User: The target is a FeoA family protein from Thermosipho.

Target sequence: MTLEQVPECTKVKILSIRDSIIRNRILGLGIVPGCIVEVIRTSPLGDPRMYKVFNKMVSLRNSEAKIIEVSLIDESIPLIFASDGEYEVVELCGGRMFRRKMELLGVYVGKEISVINGNIKLNDEVINMGDGMKKKIILRRL

Starting minibinder: SRQALLEALREDQDQWEEAADKEAAGEIVSNEELDARADAAGELYDRIEEEGGDDVFDEFRRLDQ

Modelled complex:
């Protein structure tokens, strides 16, 4: 997958940078294979977005992020991409109302959960939610 | 007001685009400037969540068409 496809609040590992006129500028920002990049913020229109590489913040347009191949890491998996298994909630990437809504469902930072067919399973109940909410729940694989 | 939220969203979007244009031109945008912008965006989002609801973002995107 490419970097522009990664949900906000997610950390990914850089795999490769496509040959392009901007490749050397991307490398000069410290975006190199093997490094970790975090998606920090998204503009109101969805483009550009802000990323963190080491301790540096950078703004990239989606056309620039598209040349950057990435992979998910076990420490940062959005629910929308989570395979079946056991996880811990590490971040709820939304405002106060989103976090309260998740808390009422029993989903909060530090909670251990099961994922079954893309859904959270808690106390023998499956919690269904839309793709938009699944992008905001960041997990780590146990 | 709703119009004030829409104008704030436009201003926020313009600042994001300016930062991306500076980066593309090889200009250095400091971490301090980017942190301040992220903080301001977070405050705006909290205002929208409390005052305008989710449909303010949908309206903003429609008006950009």
């Amino acid at each position: 997958m490419t970097l522009e496809q990664v949900p906000e609040c997610t950390k990914v590992k850089i795999l490769s940078i496509r040959d392009s006129i901007i490749r050397n500028r991307i490398l000069g920002l410290g975006i190199v294979p093997g490094c970790i990049v975090e998606v920090i913020r998204t503009s109101p229109l969805g483009d550009p977005r802000m990323y963190k590489v080491f301790n540096k913040m950078v703004s990239l347009r989606n056309s620039e992020a598209k040349i950057i191949e990435v992979s998910l890491i076990d420490e940062s998996i959005p629910l929308i991409f989570a395979s079946d298994g056991e996880y811990e909630v590490v971040e709820l990437c939304g405002g106060r109302m989103f976090r309260r809504k998740m808390e009422l469902l029993g989903v909060y930072v530090g909670k251990e959960i099961s994922v079954i067919n893309g859904n959270i399973k808690l106390n023998d109940e499956v919690i269904n939610m839309g793709d938009g909410m699944k992008k905001k729940i960041i997990l780590r694989r146990l | 007001s709703r119009q004030a939220l829409l104008e704030a969203l436009r201003e926020d979007q313009d600042q994001w685009e300016e930062a991306a244009d500076k980066e593309a031109a090889g200009e250095i945008v400091s971490n301090e400037e980017l942190d301040a912008r992220a903080d301001a965006a977070g405050e705006l989002y909290d205002r929208i969540e409390e005052e305008g609801g989710d449909d303010v973002f949908d309206e903003f995107r429609r008006l950009d068409q």

Reply: All structures and rankings here come from predictions, and no affinity is measured.

User: With the starting binder as the template, what does asparagine 31 to tyrosine do?

Reply: Asn31, in helix 2, hydrogen-bonds to the backbone of target Asn55 and Met57. The design scores about level with the template, which stays. Tyrosine lies against target Asn55, Lys56 and Met57, so packing may offset the lost bonds.

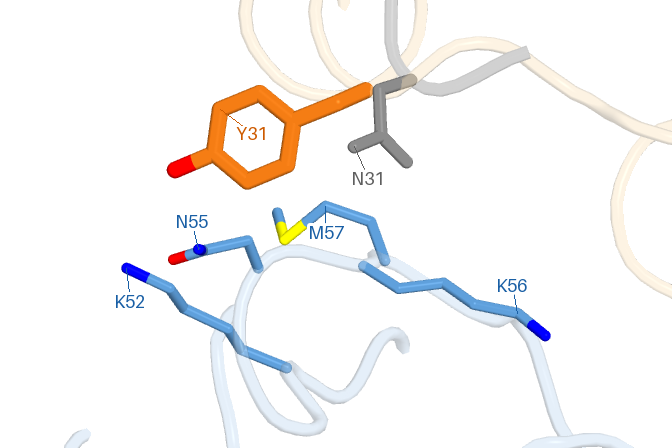
Asparagine 31 to tyrosine, with the old side chain gray, the new one orange, and target Lys52, Asn55, Lys56 and Met57 blue. Each close-up shows one of several predicted models, with close polar atoms joined by dashes; the text goes by what most predictions agree on, which may be fewer bonds.

User: And arginine 61 to isoleucine, in helix 3?

Reply: The binder's Arg61 hydrogen-bonds to the backbone of target Pro44. This replacement is predicted to be harmless, but is not kept. Isoleucine only grazes target Pro44 and Leu45, suggesting that the bond is dispensable.

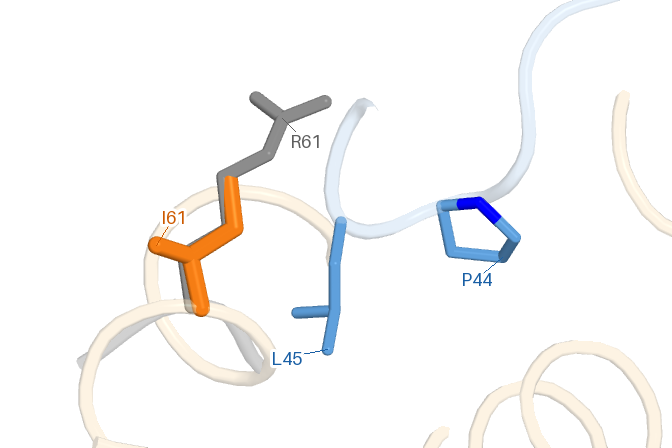
Arginine 61 to isoleucine, beside target Pro44 and Leu45.

User: What about arginine 61 to phenylalanine?

Reply: The same backbone bond is at stake, and this design ranks lower. It has no reliably modelled position on the target. Since isoleucine is tolerated, the bulky ring is a likelier cause than the missing bond.

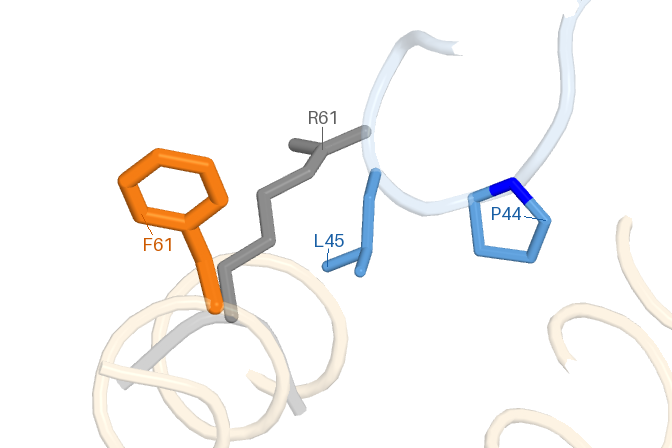
Arginine 61 to phenylalanine, near target Pro44 and Leu45.

User: How do glutamine 13 to lysine and glutamate 49 to leucine fare together?

Reply: Gln13, in helix 1, hydrogen-bonds to target Ser43 and the backbone of Leu45 and Asp47. Glu49, in helix 2, bonds to the target backbone at Arg96 and Met97. The pair is predicted to bind far worse, with no dependable placement. Neither new side chain can accept hydrogen bonds, so either could be responsible.

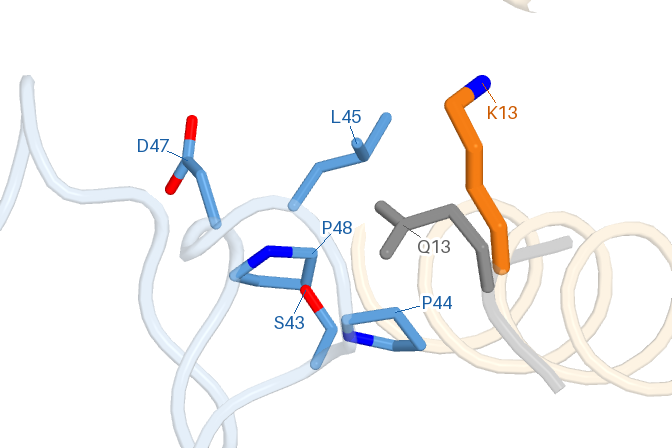
Glutamine 13 to lysine, with target Ser43, Pro44, Leu45 and Asp47.

User: Take tryptophan 16 to phenylalanine with glutamate 17 to threonine.

Reply: In helix 1, Trp16 rests against target Arg41, Ser43, Pro48 and Met50, while Glu17 has only glancing contacts. The ranking hardly moves, and the template stays. The binder shifts: Phe16 fills the same site, Thr17 has no lasting contact, and gains elsewhere may balance losses such as Leu9 leaving target Pro44.

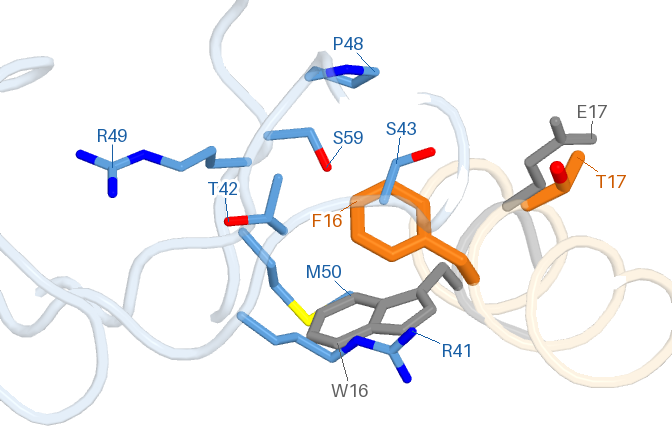
Tryptophan 16 to phenylalanine and glutamate 17 to threonine near target Arg41, Pro48 and Met50, with the old binder overlaid on the new pose.

User: What does glutamate 50 to tyrosine do?

Reply: Glu50, in helix 2, forms a salt bridge with target Arg96. The design ranks about the same and is set aside. Tyrosine merely brushes that arginine, so this bridge appears nonessential here.

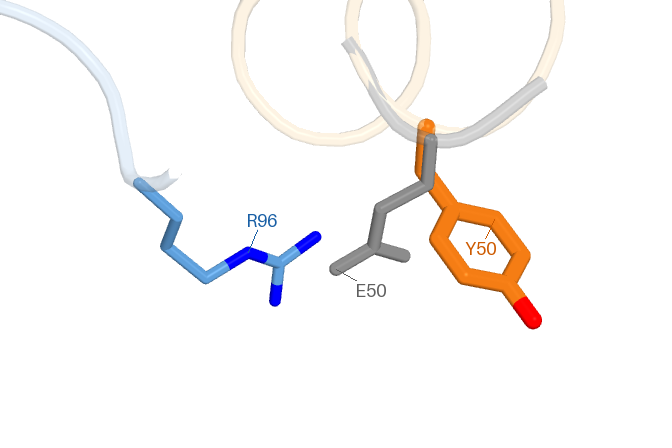
Glutamate 50 to tyrosine, beside target Arg96.

User: And glutamine 13 to isoleucine plus glutamate 17 to isoleucine?

Reply: Gln13 bonds into the target loop from Ser43 to Asp47, which Glu17 only skims. The result is a poorer predicted binder whose placement is uncertain. Isoleucine's side chain cannot reproduce glutamine's hydrogen bonds, a plausible cause, though neither replacement is tested alone.

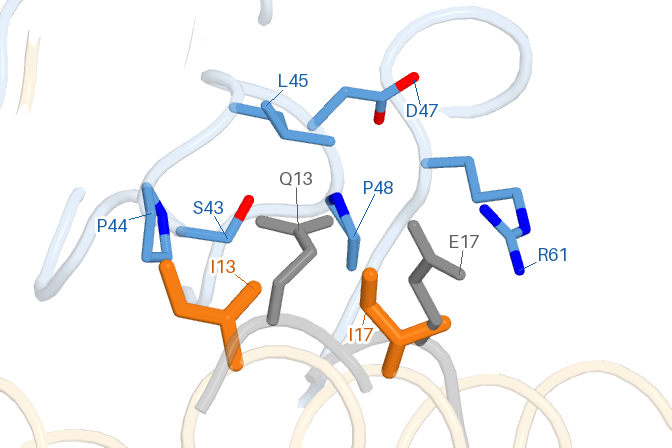
Glutamine 13 and glutamate 17 to isoleucine, overlaid on the earlier pose near target Ser43, Leu45, Asp47 and Arg61.

User: How about arginine 37 to isoleucine?

Reply: Arg37, in helix 2, has no stable contact with the target. This design ranks far higher and becomes the template. Ile37 packs against target Met50, while binder Trp16 and Leu34, which share that methionine, gain contacts. A compact nonpolar side chain probably completes a hydrophobic cluster there.

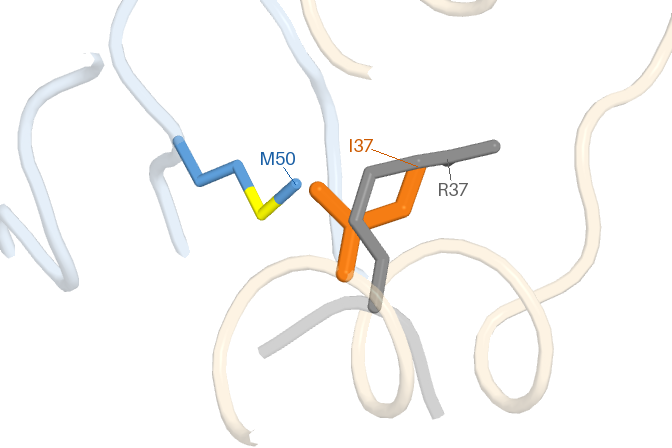
Arginine 37 to isoleucine, beside target Met50.

User: What happens with glycine 42 to asparagine?

Reply: Gly42, in helix 2, scarcely reaches target Arg41. The design scores far below the template. Asparagine gains a hydrogen bond to that arginine, so the contacts do not explain the drop, although crowding is possible.

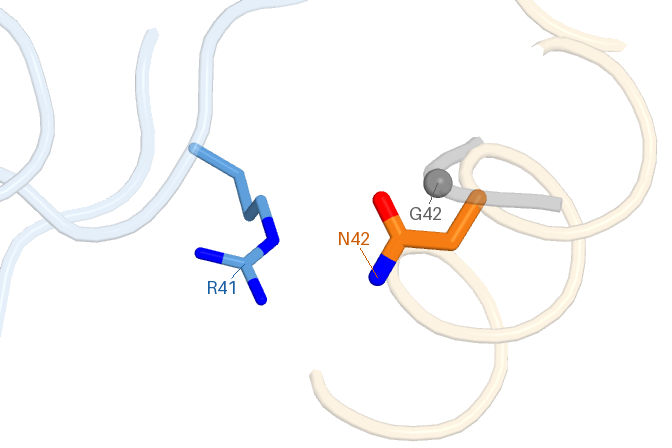
Glycine 42 to asparagine, next to target Arg41.

User: Consider leucine 34 to threonine with glutamate 43 to arginine.

Reply: Both are in helix 2, where Leu34 touches target Met50, Met57 and Val58, while binder Glu43 has no regular partner. The pair is predicted to be very harmful. Thr34 misses Val58, and binder Asp46 loses its salt bridge to target Arg96. Thinner hydrophobic packing and added positive charge could both contribute.

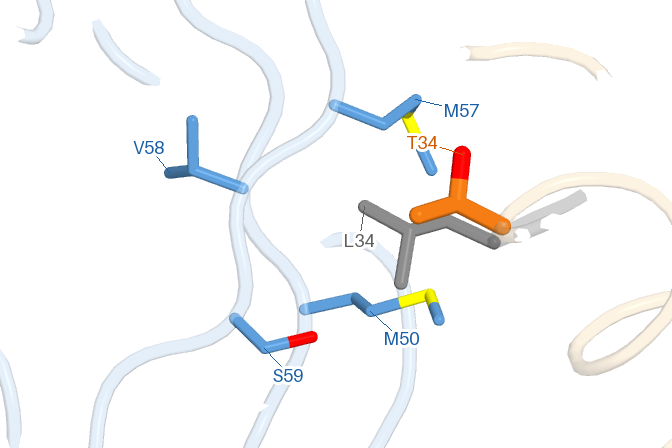
Leucine 34 to threonine, with target Met50, Met57 and Val58.

User: And glutamate 23 to leucine?

Reply: Glu23, in helix 1, lies against target Val58 and Ser59 and hydrogen-bonds to the serine's backbone. The design ranks far lower. Leucine keeps the packing without the bond, and binder Leu34 loses target Val58, suggesting that the polar contact anchors this edge.

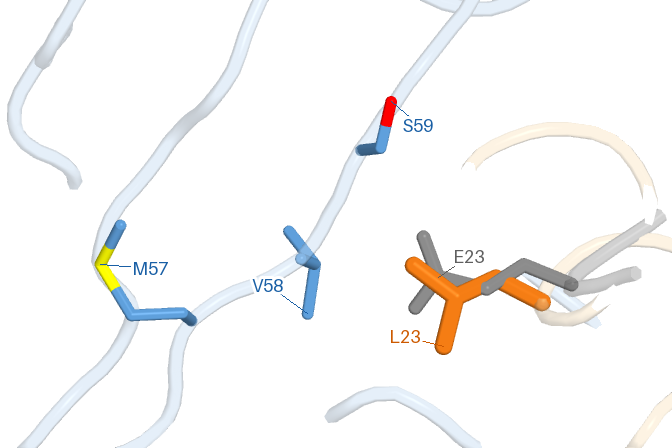
Glutamate 23 to leucine, along target Met57, Val58 and Ser59.

User: What about isoleucine 37 to tryptophan?

Reply: Ile37 sits against target Met50. The tryptophan version is predicted to bind worse. Its ring finds no stable contact, and binder Tyr45 loses its bond to the backbone of target Thr42. Size and shape seem to matter here as well as hydrophobicity.

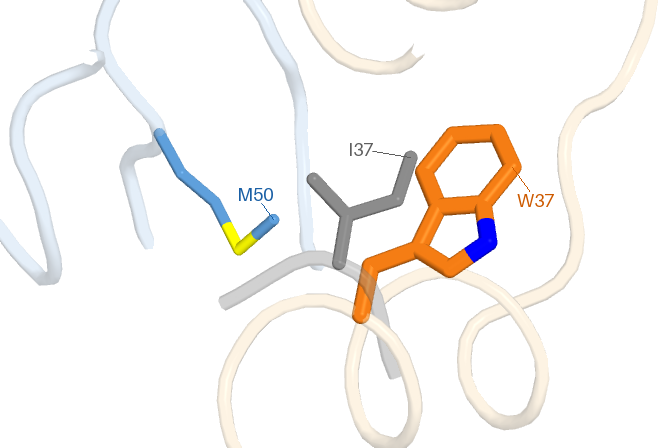
Isoleucine 37 to tryptophan, near target Met50.

User: How do glutamate 17 to aspartate and tyrosine 45 to phenylalanine fare?

Reply: In this template, Glu17 forms a salt bridge with target Arg61, while Tyr45, in helix 2, bonds to target Thr42 and touches Pro44. The pair is predicted to be harmless, and the template is unchanged. Aspartate keeps the bridge and phenylalanine the proline contact, so the hydroxyl looks optional.

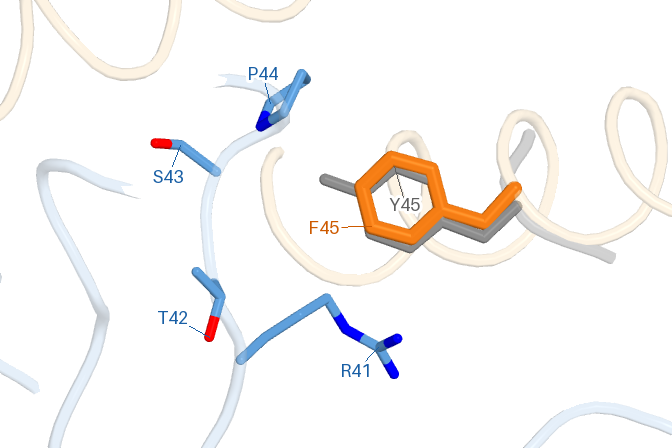
Tyrosine 45 to phenylalanine, with target Thr42 and Pro44.

User: Take asparagine 31 to leucine with glutamate 50 to tryptophan.

Reply: Asn31 bonds to the target backbone at Asn55 and Met57, and Glu50 pairs with target Arg96. This is a far poorer predicted binder. Leu31 only packs against Met57 and Trp50 against Arg96, which also loses its bridge to binder Asp46. Each position tolerates tyrosine in the starting binder, so the combined polar losses may be the problem.

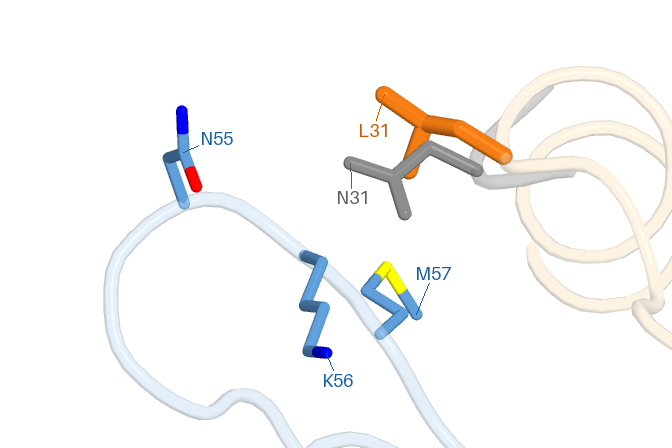
Asparagine 31 to leucine, beside target Asn55, Lys56 and Met57.

User: What does tryptophan 16 to phenylalanine do alone?

Reply: Trp16 now touches target Arg41 through Ser43 and Pro48 through Met50. The design scores above the template and replaces it. Phe16 trades target Arg49 for Pro44, and binder Ala41 reaches target Arg41, so the smaller ring may allow closer seating. The earlier tie involves both Thr17 and a different template.

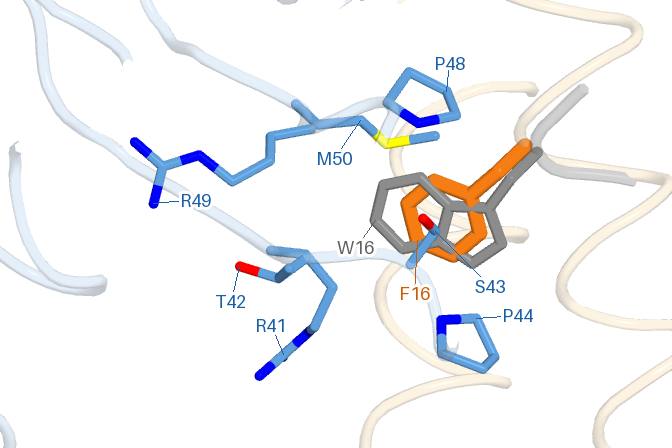
Tryptophan 16 to phenylalanine, among target Arg41, Pro44, Pro48 and Met50.

User: And leucine 9 to lysine?

Reply: Leu9, in helix 1, leans on target Pro44. The design is predicted to bind far worse. The binder sits differently, with Lys9 near target Arg41, so charge repulsion and the loss of a nonpolar side chain are likely causes.

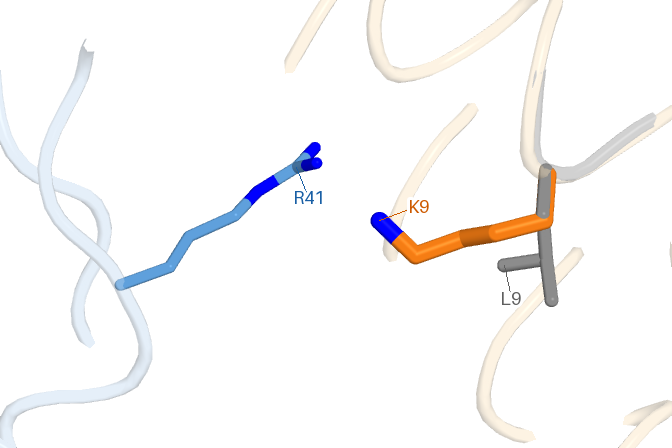
Leucine 9 to lysine near target Arg41, with the old binder overlaid on the new pose.

User: How about aspartate 12 to valine with glutamate 17 to aspartate?

Reply: Asp12, in helix 1, touches target Pro44, and Glu17 now only grazes the target, including its Arg61. The pair is predicted to be helpful and enters the template. Val12 gives the proline a nonpolar neighbour, and Asp17 forms a salt bridge with target Arg61. Either or both could explain the gain.

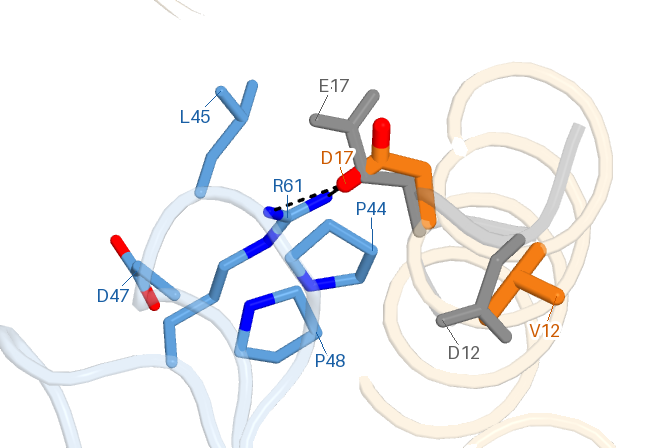
Aspartate 12 to valine and glutamate 17 to aspartate, with target Pro44 and Arg61.

User: What do phenylalanine 16 to leucine and glycine 42 to glutamine do together?

Reply: Phe16 nestles among target residues including Arg41, Pro44, Pro48 and Met50, while binder Gly42 skims Arg41. The design ranks far lower, with no trustworthy placement. Losing the ring, adding bulk at position 42, or both may be responsible.

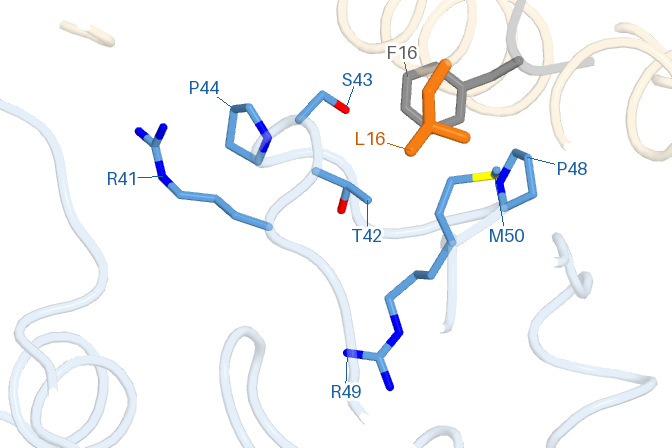
Phenylalanine 16 to leucine, among target Arg41, Pro44, Pro48 and Met50.

User: What about the binder's arginine 61 to valine?

Reply: That arginine still bonds to the backbone of target Pro44. The design ranks alongside the template and is not kept. Valine just brushes target Leu45, again suggesting that the bond adds little.

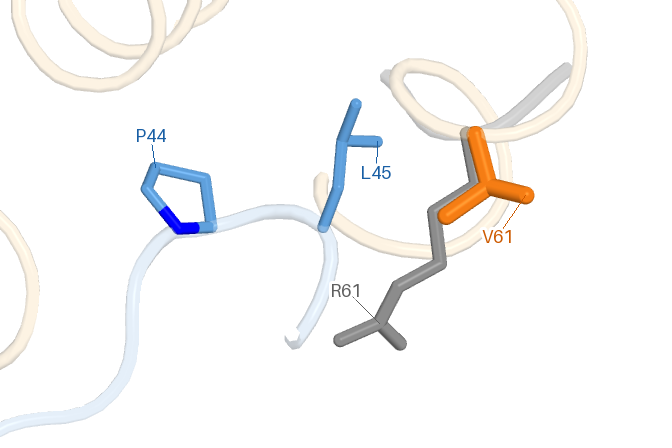
Arginine 61 to valine, beside target Pro44 and Leu45.

User: Which design comes out on top overall?

Reply: The current template does, combining aspartate 12 to valine, tryptophan 16 to phenylalanine, glutamate 17 to aspartate and arginine 37 to isoleucine. It scores far above the start.

Final sequence: SRQALLEALREVQDQFDEAADKEAAGEIVSNEELDAIADAAGELYDRIEEEGGDDVFDEFRRLDQ

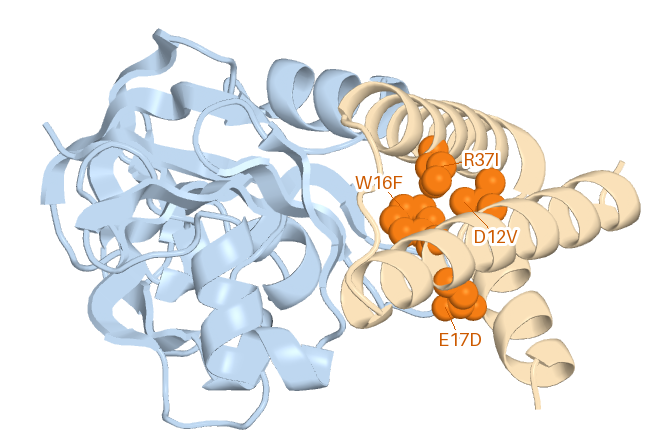
The final complex, with the target pale blue, the binder pale orange and the side chains that differ from the start as orange spheres.

User: What does this target want from a binder?

Reply: The predictions favor hydrophobic packing around target Met50 from binder Phe16, Leu34 and Ile37, and around target Pro44 from Leu9 and perhaps Val12. They favor keeping Glu23, and probably Gln13, hydrogen-bonded to the target backbone, with acidic side chains facing target Arg61 and Arg96. On the binder, they favor retaining glycine at 42 and avoiding positive charge at 9 and bulky rings at 37 or 61.